The target is the lactose/cellobiose-specific IIB subunit of a bacterial PTS system.

Target sequence: MIKILLACNAGMSTSLLVNKMKKVAAEHKLEADIKAVPEIQAPSHFNDINILLLGPQIKFLENKMIELADGRFPVVTINTQKYGMMDGLGVLKDAILAIKEFKKANAQ

Starting nanobody, numbered sequentially along the chain: EVQLVESGGGLVQAGGSLRLFCAASGFTETQTVAAWLRQAPGKRREWVADITSGGFPLYADSVKDRFTISRDNAKNTVSLQMNSLKPEDTAIYFCARSENPDPLIAATDESDYDYWGQGTQVTVSS

Structure prediction before any mutation:
Amino acid sequence: MIKILLACNAGMSTSLLVNKMKKVAAEHKLEADIKAVPEIQAPSHFNDINILLLGPQIKFLENKMIELADGRFPVVTINTQKYGMMDGLGVLKDAILAIKEFKKANAQ
Amino acid sequence: EVQLVESGGGLVQAGGSLRLFCAASGFTETQTVAAWLRQAPGKRREWVADITSGGFPLYADSVKDRFTISRDNAKNTVSLQMNSLKPEDTAIYFCARSENPDPLIAATDESDYDYWGQGTQVTVSS
Repeated sequence: MIKILLACNAGMSTSLLVNKMKKVAAEHKLEADIKAVPEIQAPSHFNDINILLLGPQIKFLENKMIELADGRFPVVTINTQKYGMMDGLGVLKDAILAIKEFKKANAQ
Repeated sequence: EVQLVESGGGLVQAGGSLRLFCAASGFTETQTVAAWLRQAPGKRREWVADITSGGFPLYADSVKDRFTISRDNAKNTVSLQMNSLKPEDTAIYFCARSENPDPLIAATDESDYDYWGQGTQVTVSS
């Protein structure tokens, strides 16, 4: 089960993006738990996720979120163009690749 | 016993295209992550692309937008379409399979794969 958390302050587009990501996961039979929360609630989930995705509007919080993540999972800001286009497939691909690279870097 | 056999390698001019094939035999289940890895002379084997049994593909940055991995579960084959080939793509290309269907376990490291073919040479000349 891949556990993906999205955080955004301006949330109007986040639910649509999450729904598109869920549709892609179902189409490819990927077991994924994808949810979005306001950024201030994100840390309460940090014991139960594989990746944190930040909406582009809160990129300025990236370093703080990396610090709070404390090496447990990657923190990645969503590509602005993919976010604006609601590219659920592209965002999901970026997320899974980031998880794979994170596991490789920390396997030692 | 599982056997993986690569084919389709050869010599091609820079900018050209090749399609590699990997045929699996003796495999009792097609619900695996299938991958292509490559080894250039004097280098470690590097991950190129993988695809889940459900058809979800991932690519290394160096080949993204040029290579396409695809899978035919009915024929138990995996292919790699390689376009816009460059001399740095010159390598022995190996197909590999992981018994674990979890895409997070089939990471970008060669130790994550349980079965390997013998490899097919791809040479890209300038």

All structures and binding effects here are computed rather than measured.

## Design 1: G54D/I105D/A107E

With G54D/I105D/A107E in place, the binder is predicted to fall far behind the starting design. Its Gly54 in CDR2 and Ile105 and Ala107 in CDR3 originally just graze the target's His28, Lys103 and Lys100, respectively. Acids might seem natural partners for these residues, but the variant has no reliable bound pose, leaving the cause unclear. The mutations are dropped.

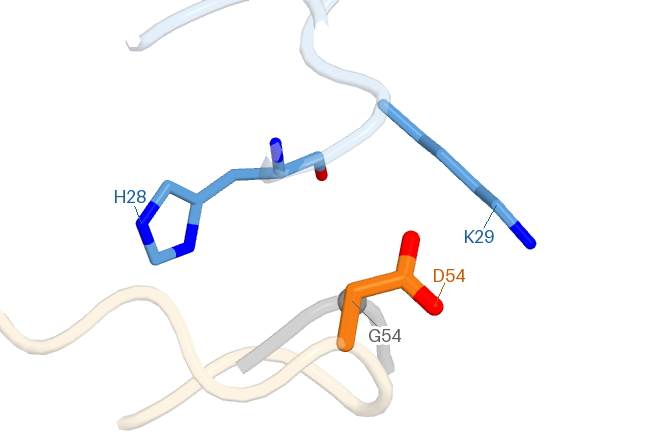
G54D beside target His28 and Lys29, with the old side chain in gray, the new one in orange and target residues in blue. Only one of the repeated predictions is pictured each time, with dashes for its possible hydrogen bonds; the description keeps to bonds found in a majority of the models.

## Design 2: F56Y/Y59M/P103Y

For the F56Y/Y59M/P103Y variant, predicted binding deteriorates sharply. In the starting binder, Phe56 of CDR2 nestles among the target's His28, Leu30, Leu92, Lys93 and Ile96. Binder Tyr59 brushes target Leu97, and Pro103 in CDR3 makes a backbone hydrogen bond to target Lys100. Burying a hydroxyl in Phe56's largely greasy site could be costly, but no convincing complex emerges to check that idea.

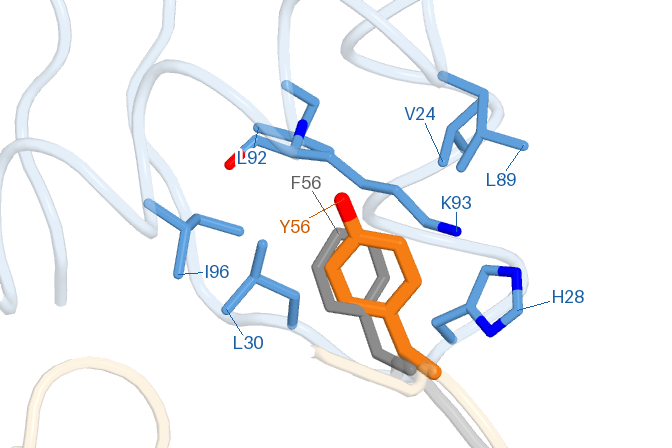
F56Y among target residues including His28, Leu30, Leu92, Lys93 and Ile96.

## Design 3: G54Y/L104V/D109L

The prediction for G54Y/L104V/D109L is a large gain of affinity. Where glycine offered almost nothing, Tyr54 lies against target Lys29 and hydrogen-bonds to it. In CDR3, Val104 gives up leucine's contacts with target Ile2, Ile99 and Lys103, while Leu109 reaches the target's Ala107, replacing an aspartate with no steady partner.

Elsewhere, binder Phe56 trades target Leu92 for Leu89, binder Leu58 picks up target Leu97, and binder Asp102 hydrogen-bonds to the backbone of target Met1. Added packing on both loops plausibly helps, though no single mutation can claim the credit. All three are carried forward.

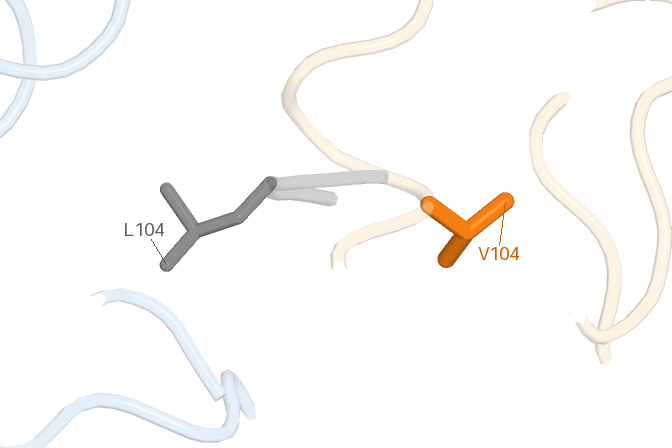
L104V, with the old binder laid onto the new pose and no target residue close enough to draw.

## Design 4: Y54E/A106E

Y54E/A106E is expected to make a looser binder than the best design so far. Glu54 swaps tyrosine's hydrogen bond for a salt bridge to target Lys29 and also rests on His28. In CDR3, Glu106 only skims the target, as alanine did. Binder Ile105 shifts from target Ile96 to Ile99, and the recently gained Leu97 and Met1 contacts disappear. The new salt bridge apparently cannot cover the losses.

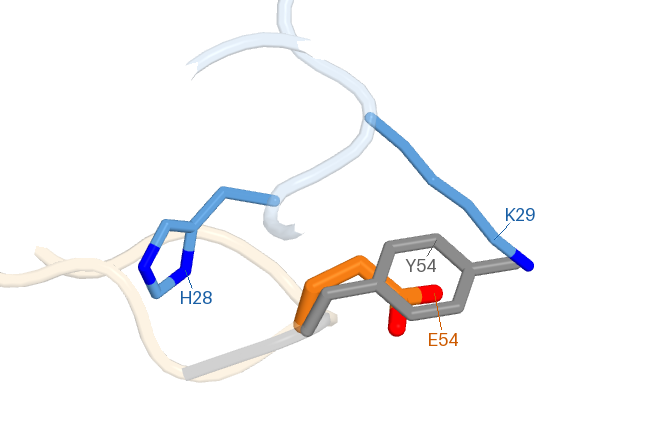
Y54E next to target His28 and Lys29.

## Design 5: D102W/T108Q

With D102W/T108Q in place, the modelled binder greatly underperforms the best design so far. Both CDR3 residues have jobs beforehand: Asp102 hydrogen-bonds to the backbone of target Met1, and Thr108 leans on target Lys100. Tryptophan cannot accept a hydrogen bond as aspartate does, and glutamine lacks threonine's compact branch. Either could matter, but the variant cannot be placed with confidence.

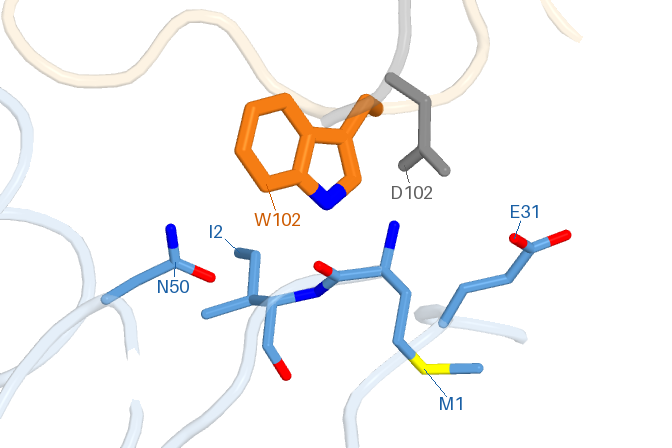
D102W laid onto the earlier design's pose, near target Met1, Ile2, Glu31 and Asn50.

## Design 6: D50T/Y54F/F56I

For D50T/Y54F/F56I, computed binding weakens greatly, and no dependable pose is found. Three CDR2 features go at once: the charge that pairs Asp50 with target Lys100, the Tyr54 hydroxyl near target Lys29, and the Phe56 ring that spans target His28, Leu30, Leu89, Lys93 and Ile96. Their separate costs are unknown.

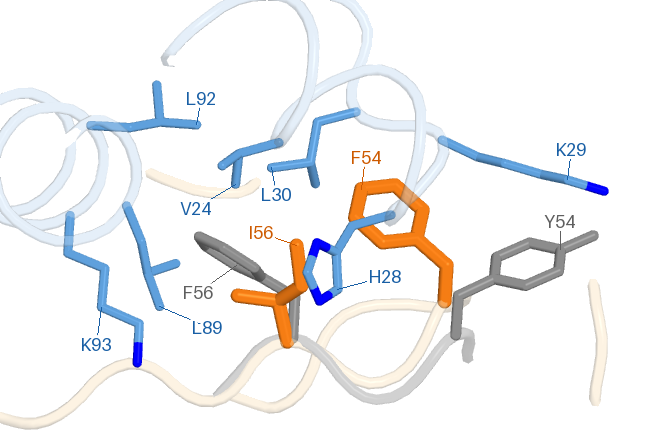
F56I and Y54F laid onto the earlier design's pose, with target residues including His28, Lys29, Leu30, Leu89 and Lys93.

## Design 7: Y54I/F56R

Y54I/F56R brings a large predicted loss of affinity. Isoleucine cannot reproduce Tyr54's hydrogen bond to target Lys29, and arginine brings a positive charge to a position surrounded by target leucines and Lys93. That looks like a chemical mismatch, although the variant's pose is too uncertain to show it.

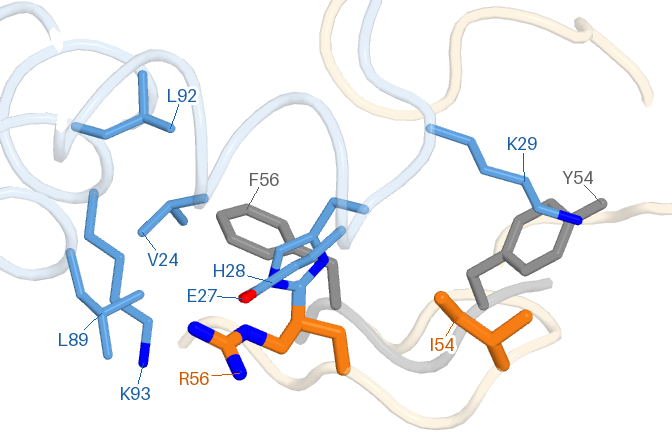
F56R and Y54I near target residues including Glu27, His28, Lys29, Leu89 and Lys93.

## Design 8: Y54F/L109E

Y54F/L109E is predicted to bind much more loosely than the best design so far, with no trustworthy pose. Phe54 keeps the ring but loses the hydroxyl beside target Lys29. Glu109 puts a charge where leucine touched the target's Ala107, whose methyl group offers an acid no partner. Either change could contribute.

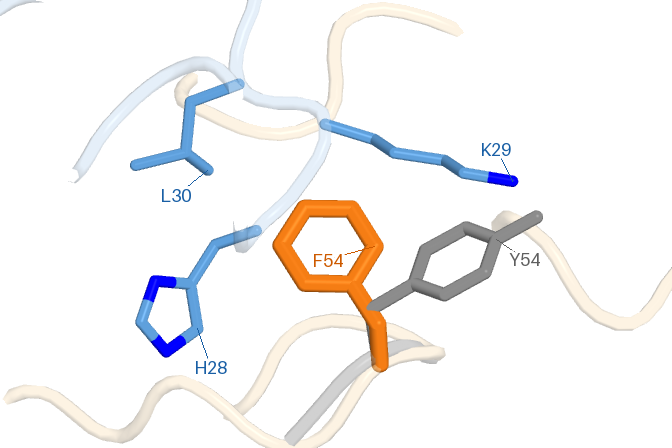
Y54F laid onto the earlier design's pose, beside target His28, Lys29 and Leu30.

## Design 9: A106L

With A106L in place, the binder is predicted to outbind the best design so far. Ala106 in CDR3 hardly reaches target Ile99, Lys100 and Lys103. Leucine settles against the target's Ile2 and Ile99 and makes a backbone hydrogen bond to Lys103, the same contacts that Leu104 made in the starting binder. Binder Pro103 also gains target Met1. The longer nonpolar side chain seems to cover a patch that alanine cannot, and the mutation is kept.

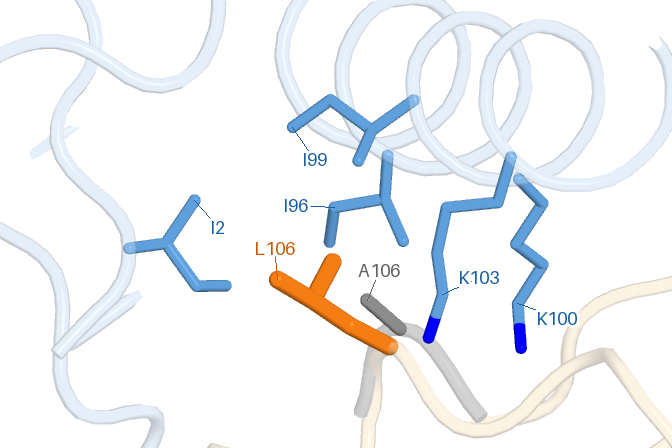
A106L with target Ile2, Ile96, Ile99, Lys100 and Lys103.

## Design 10: Y54N

For the Y54N variant, predicted binding stays about the same. By this stage Tyr54 simply rests against target Lys29, without its earlier hydrogen bond, and asparagine does likewise. An aromatic ring therefore seems unnecessary here. With nothing gained, tyrosine stays.

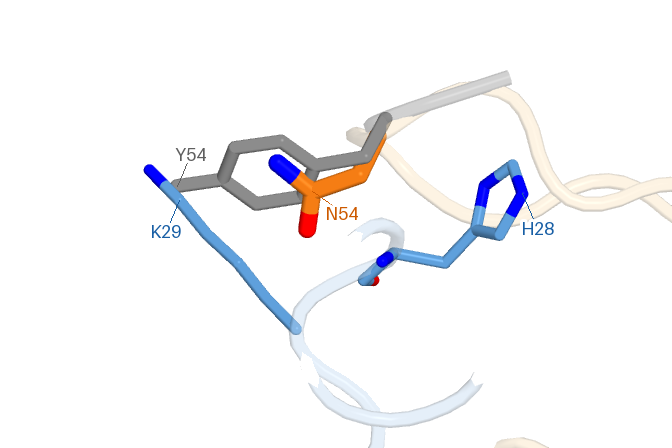
Y54N beside target His28 and Lys29.

## Design 11: L106Y

The predicted outcome of L106Y is a steep drop in affinity. Tyrosine still meets target Ile2 and Ile99, but the backbone hydrogen bond to Lys103 is gone. Binder Pro103 also loses target Met1, and binder Leu109 loses target Lys104. The bulky, rigid ring probably nudges CDR3 out of the fit that leucine allows.

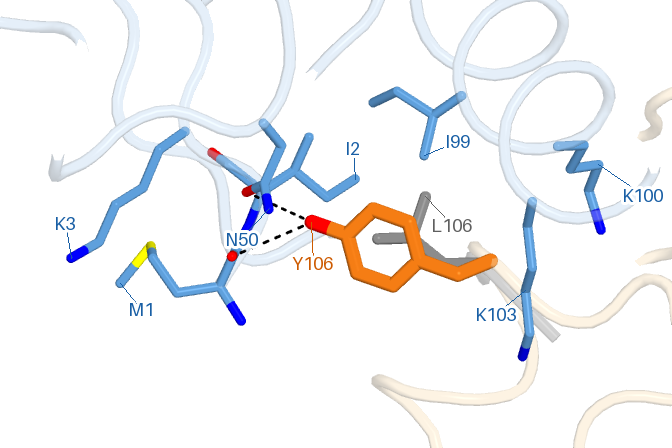
L106Y among target residues including Met1, Ile2, Ile99 and Lys103.

## Design 12: P57Q/P103F/L109Y

P57Q/P103F/L109Y is expected to make a far looser binder than the best design so far. Gln57 in CDR2 turns a glancing touch on target Lys93 into a backbone hydrogen bond. Tyr109 keeps leucine's packing partners and hydrogen-bonds to the backbone of target Lys103 and Lys104. However, Phe103 abandons proline's contacts with target Met1 and Ile2, and binder Ile105 loses Ile2 too. This mix of gains and losses does not readily explain so large a fall.

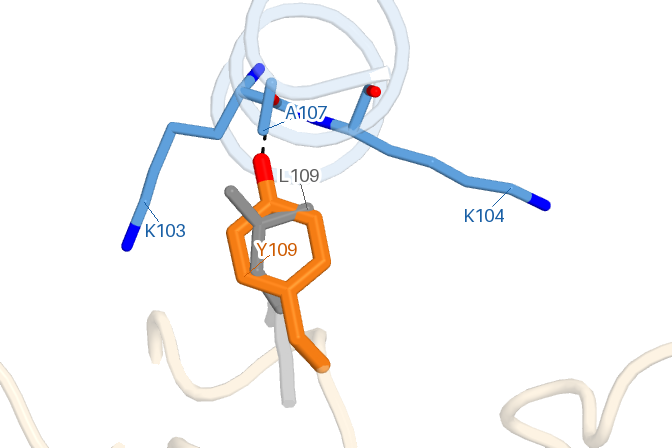
L109Y with target Lys103, Lys104 and Ala107.

## Design 13: P103H

With P103H in place, the modelled binder roughly matches the best design so far. Histidine makes no lasting contact, whereas proline sits against target Met1 and Ile2. That packing appears dispensable, so its loss alone is unlikely to explain the previous design. Proline is retained.

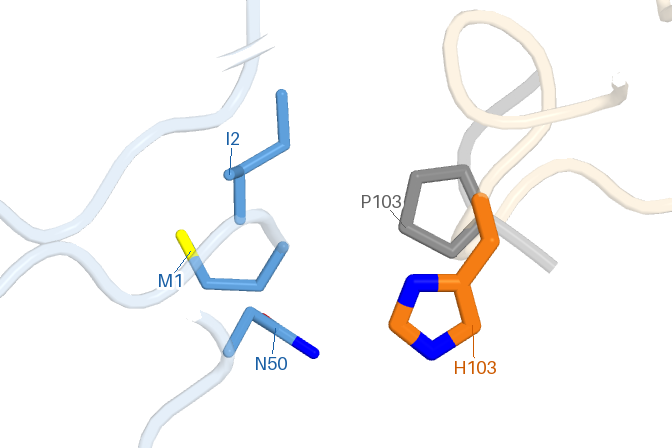
P103H near target Met1, Ile2 and Asn50.

## Design 14: F56L/L109G

For F56L/L109G, predicted binding deteriorates badly. Leu56 holds on to target His28 and Lys93 but no longer reaches Leu30, Leu89 or Ile96, and Gly109 lets go of target Lys104 and Ala107. Binder Asp112 loses its salt bridge to target Lys103, while binder Asp61 and Asp102 end up near the like charges of target Glu101 and Glu31. Shrinking both side chains probably loosens the grip of both loops.

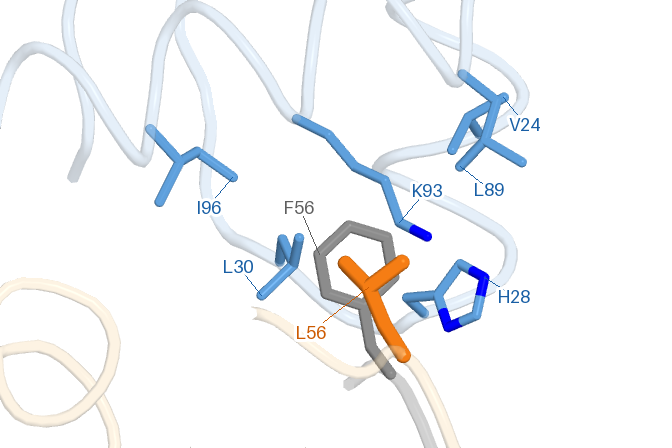
F56L with target Val24, His28, Leu30, Leu89, Lys93 and Ile96.

## Design 15: S98A/T108V

S98A/T108V gives a predicted gain of affinity. Position 98 in CDR3 has no steady target contact as either serine or alanine. At 108, replacing threonine's hydroxyl with a methyl extends packing from target Lys100 to Lys103 and Lys104, and binder Leu109 gains Lys103 as well. Valine plausibly suits the hydrocarbon stems of these lysines, though an indirect effect of Ala98 cannot be excluded. Both mutations are carried forward.

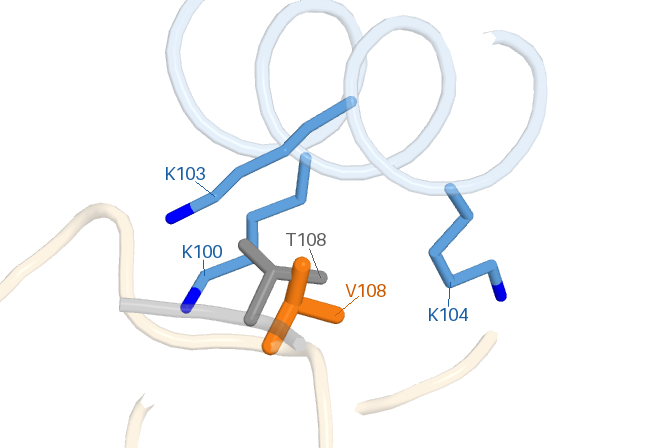
T108V with target Lys100, Lys103 and Lys104.

## Design 16: L109R

L109R is predicted to loosen binding relative to the best design so far. Leucine lies across target Lys103, Lys104 and Ala107. Arginine loses Lys104 and brings its positive charge close to Lys103, so repulsion is a likely contributor. Binder Leu58 gains contact with target Lys100, but binder Pro57 loses a backbone hydrogen bond to target Lys93. Leu109 stays.

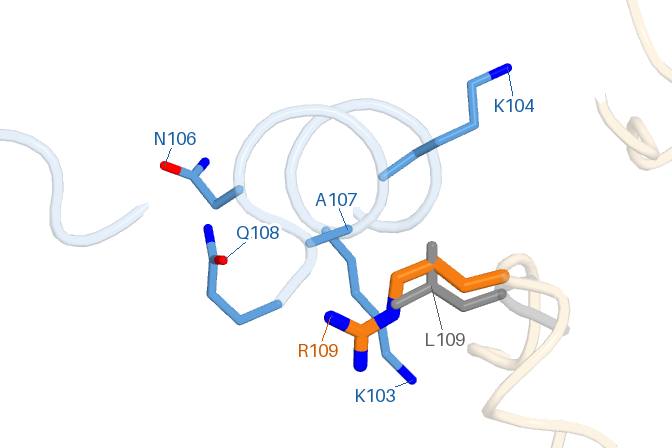
L109R near target residues including Lys103, Lys104 and Ala107.

## What this target wants

The best design overall is design 15, which carries G54Y/S98A/L104V/A106L/T108V/D109L. It is predicted to bind far better than the starting nanobody, with a confidently modelled interface.

Final sequence: EVQLVESGGGLVQAGGSLRLFCAASGFTETQTVAAWLRQAPGKRREWVADITSYGFPLYADSVKDRFTISRDNAKNTVSLQMNSLKPEDTAIYFCARAENPDPVILAVLESDYDYWGQGTQVTVSS

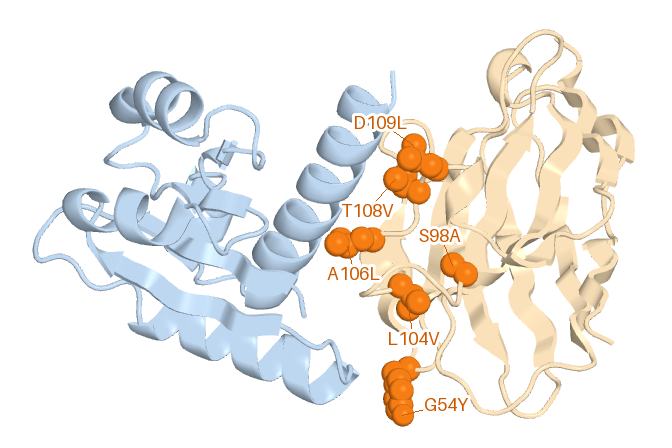
The final complex, with the target in pale blue, the binder in pale orange and side chains that differ from the start as orange spheres.

The predictions favor nonpolar packing on this lysine-rich surface, backed by well-placed acids. In CDR2, they favor Phe56 against target His28, Leu30, Leu89, Leu92, Lys93 and Ile96, with binder Leu58 and framework Trp47 covering target Leu97. Every design that replaces Phe56 fares much worse, though always alongside other mutations. Binder Asp50 and Asp112 supply salt bridges to target Lys100 and Lys103.

In CDR3, the preference is for moderately sized aliphatic side chains: Ile105 on target Ile2 and Ile96, Leu106 on target Ile99, and Val108 and Leu109 along the target's lysine stems. Backbone hydrogen bonds to target Lys100 and Lys103 hold this stretch in place. Binder positions 54 and 103 have some latitude, tolerating asparagine and histidine, respectively.

The predictions argue against tyrosine at binder position 106, arginine at 109, and adding acids simply because the target has lysines nearby.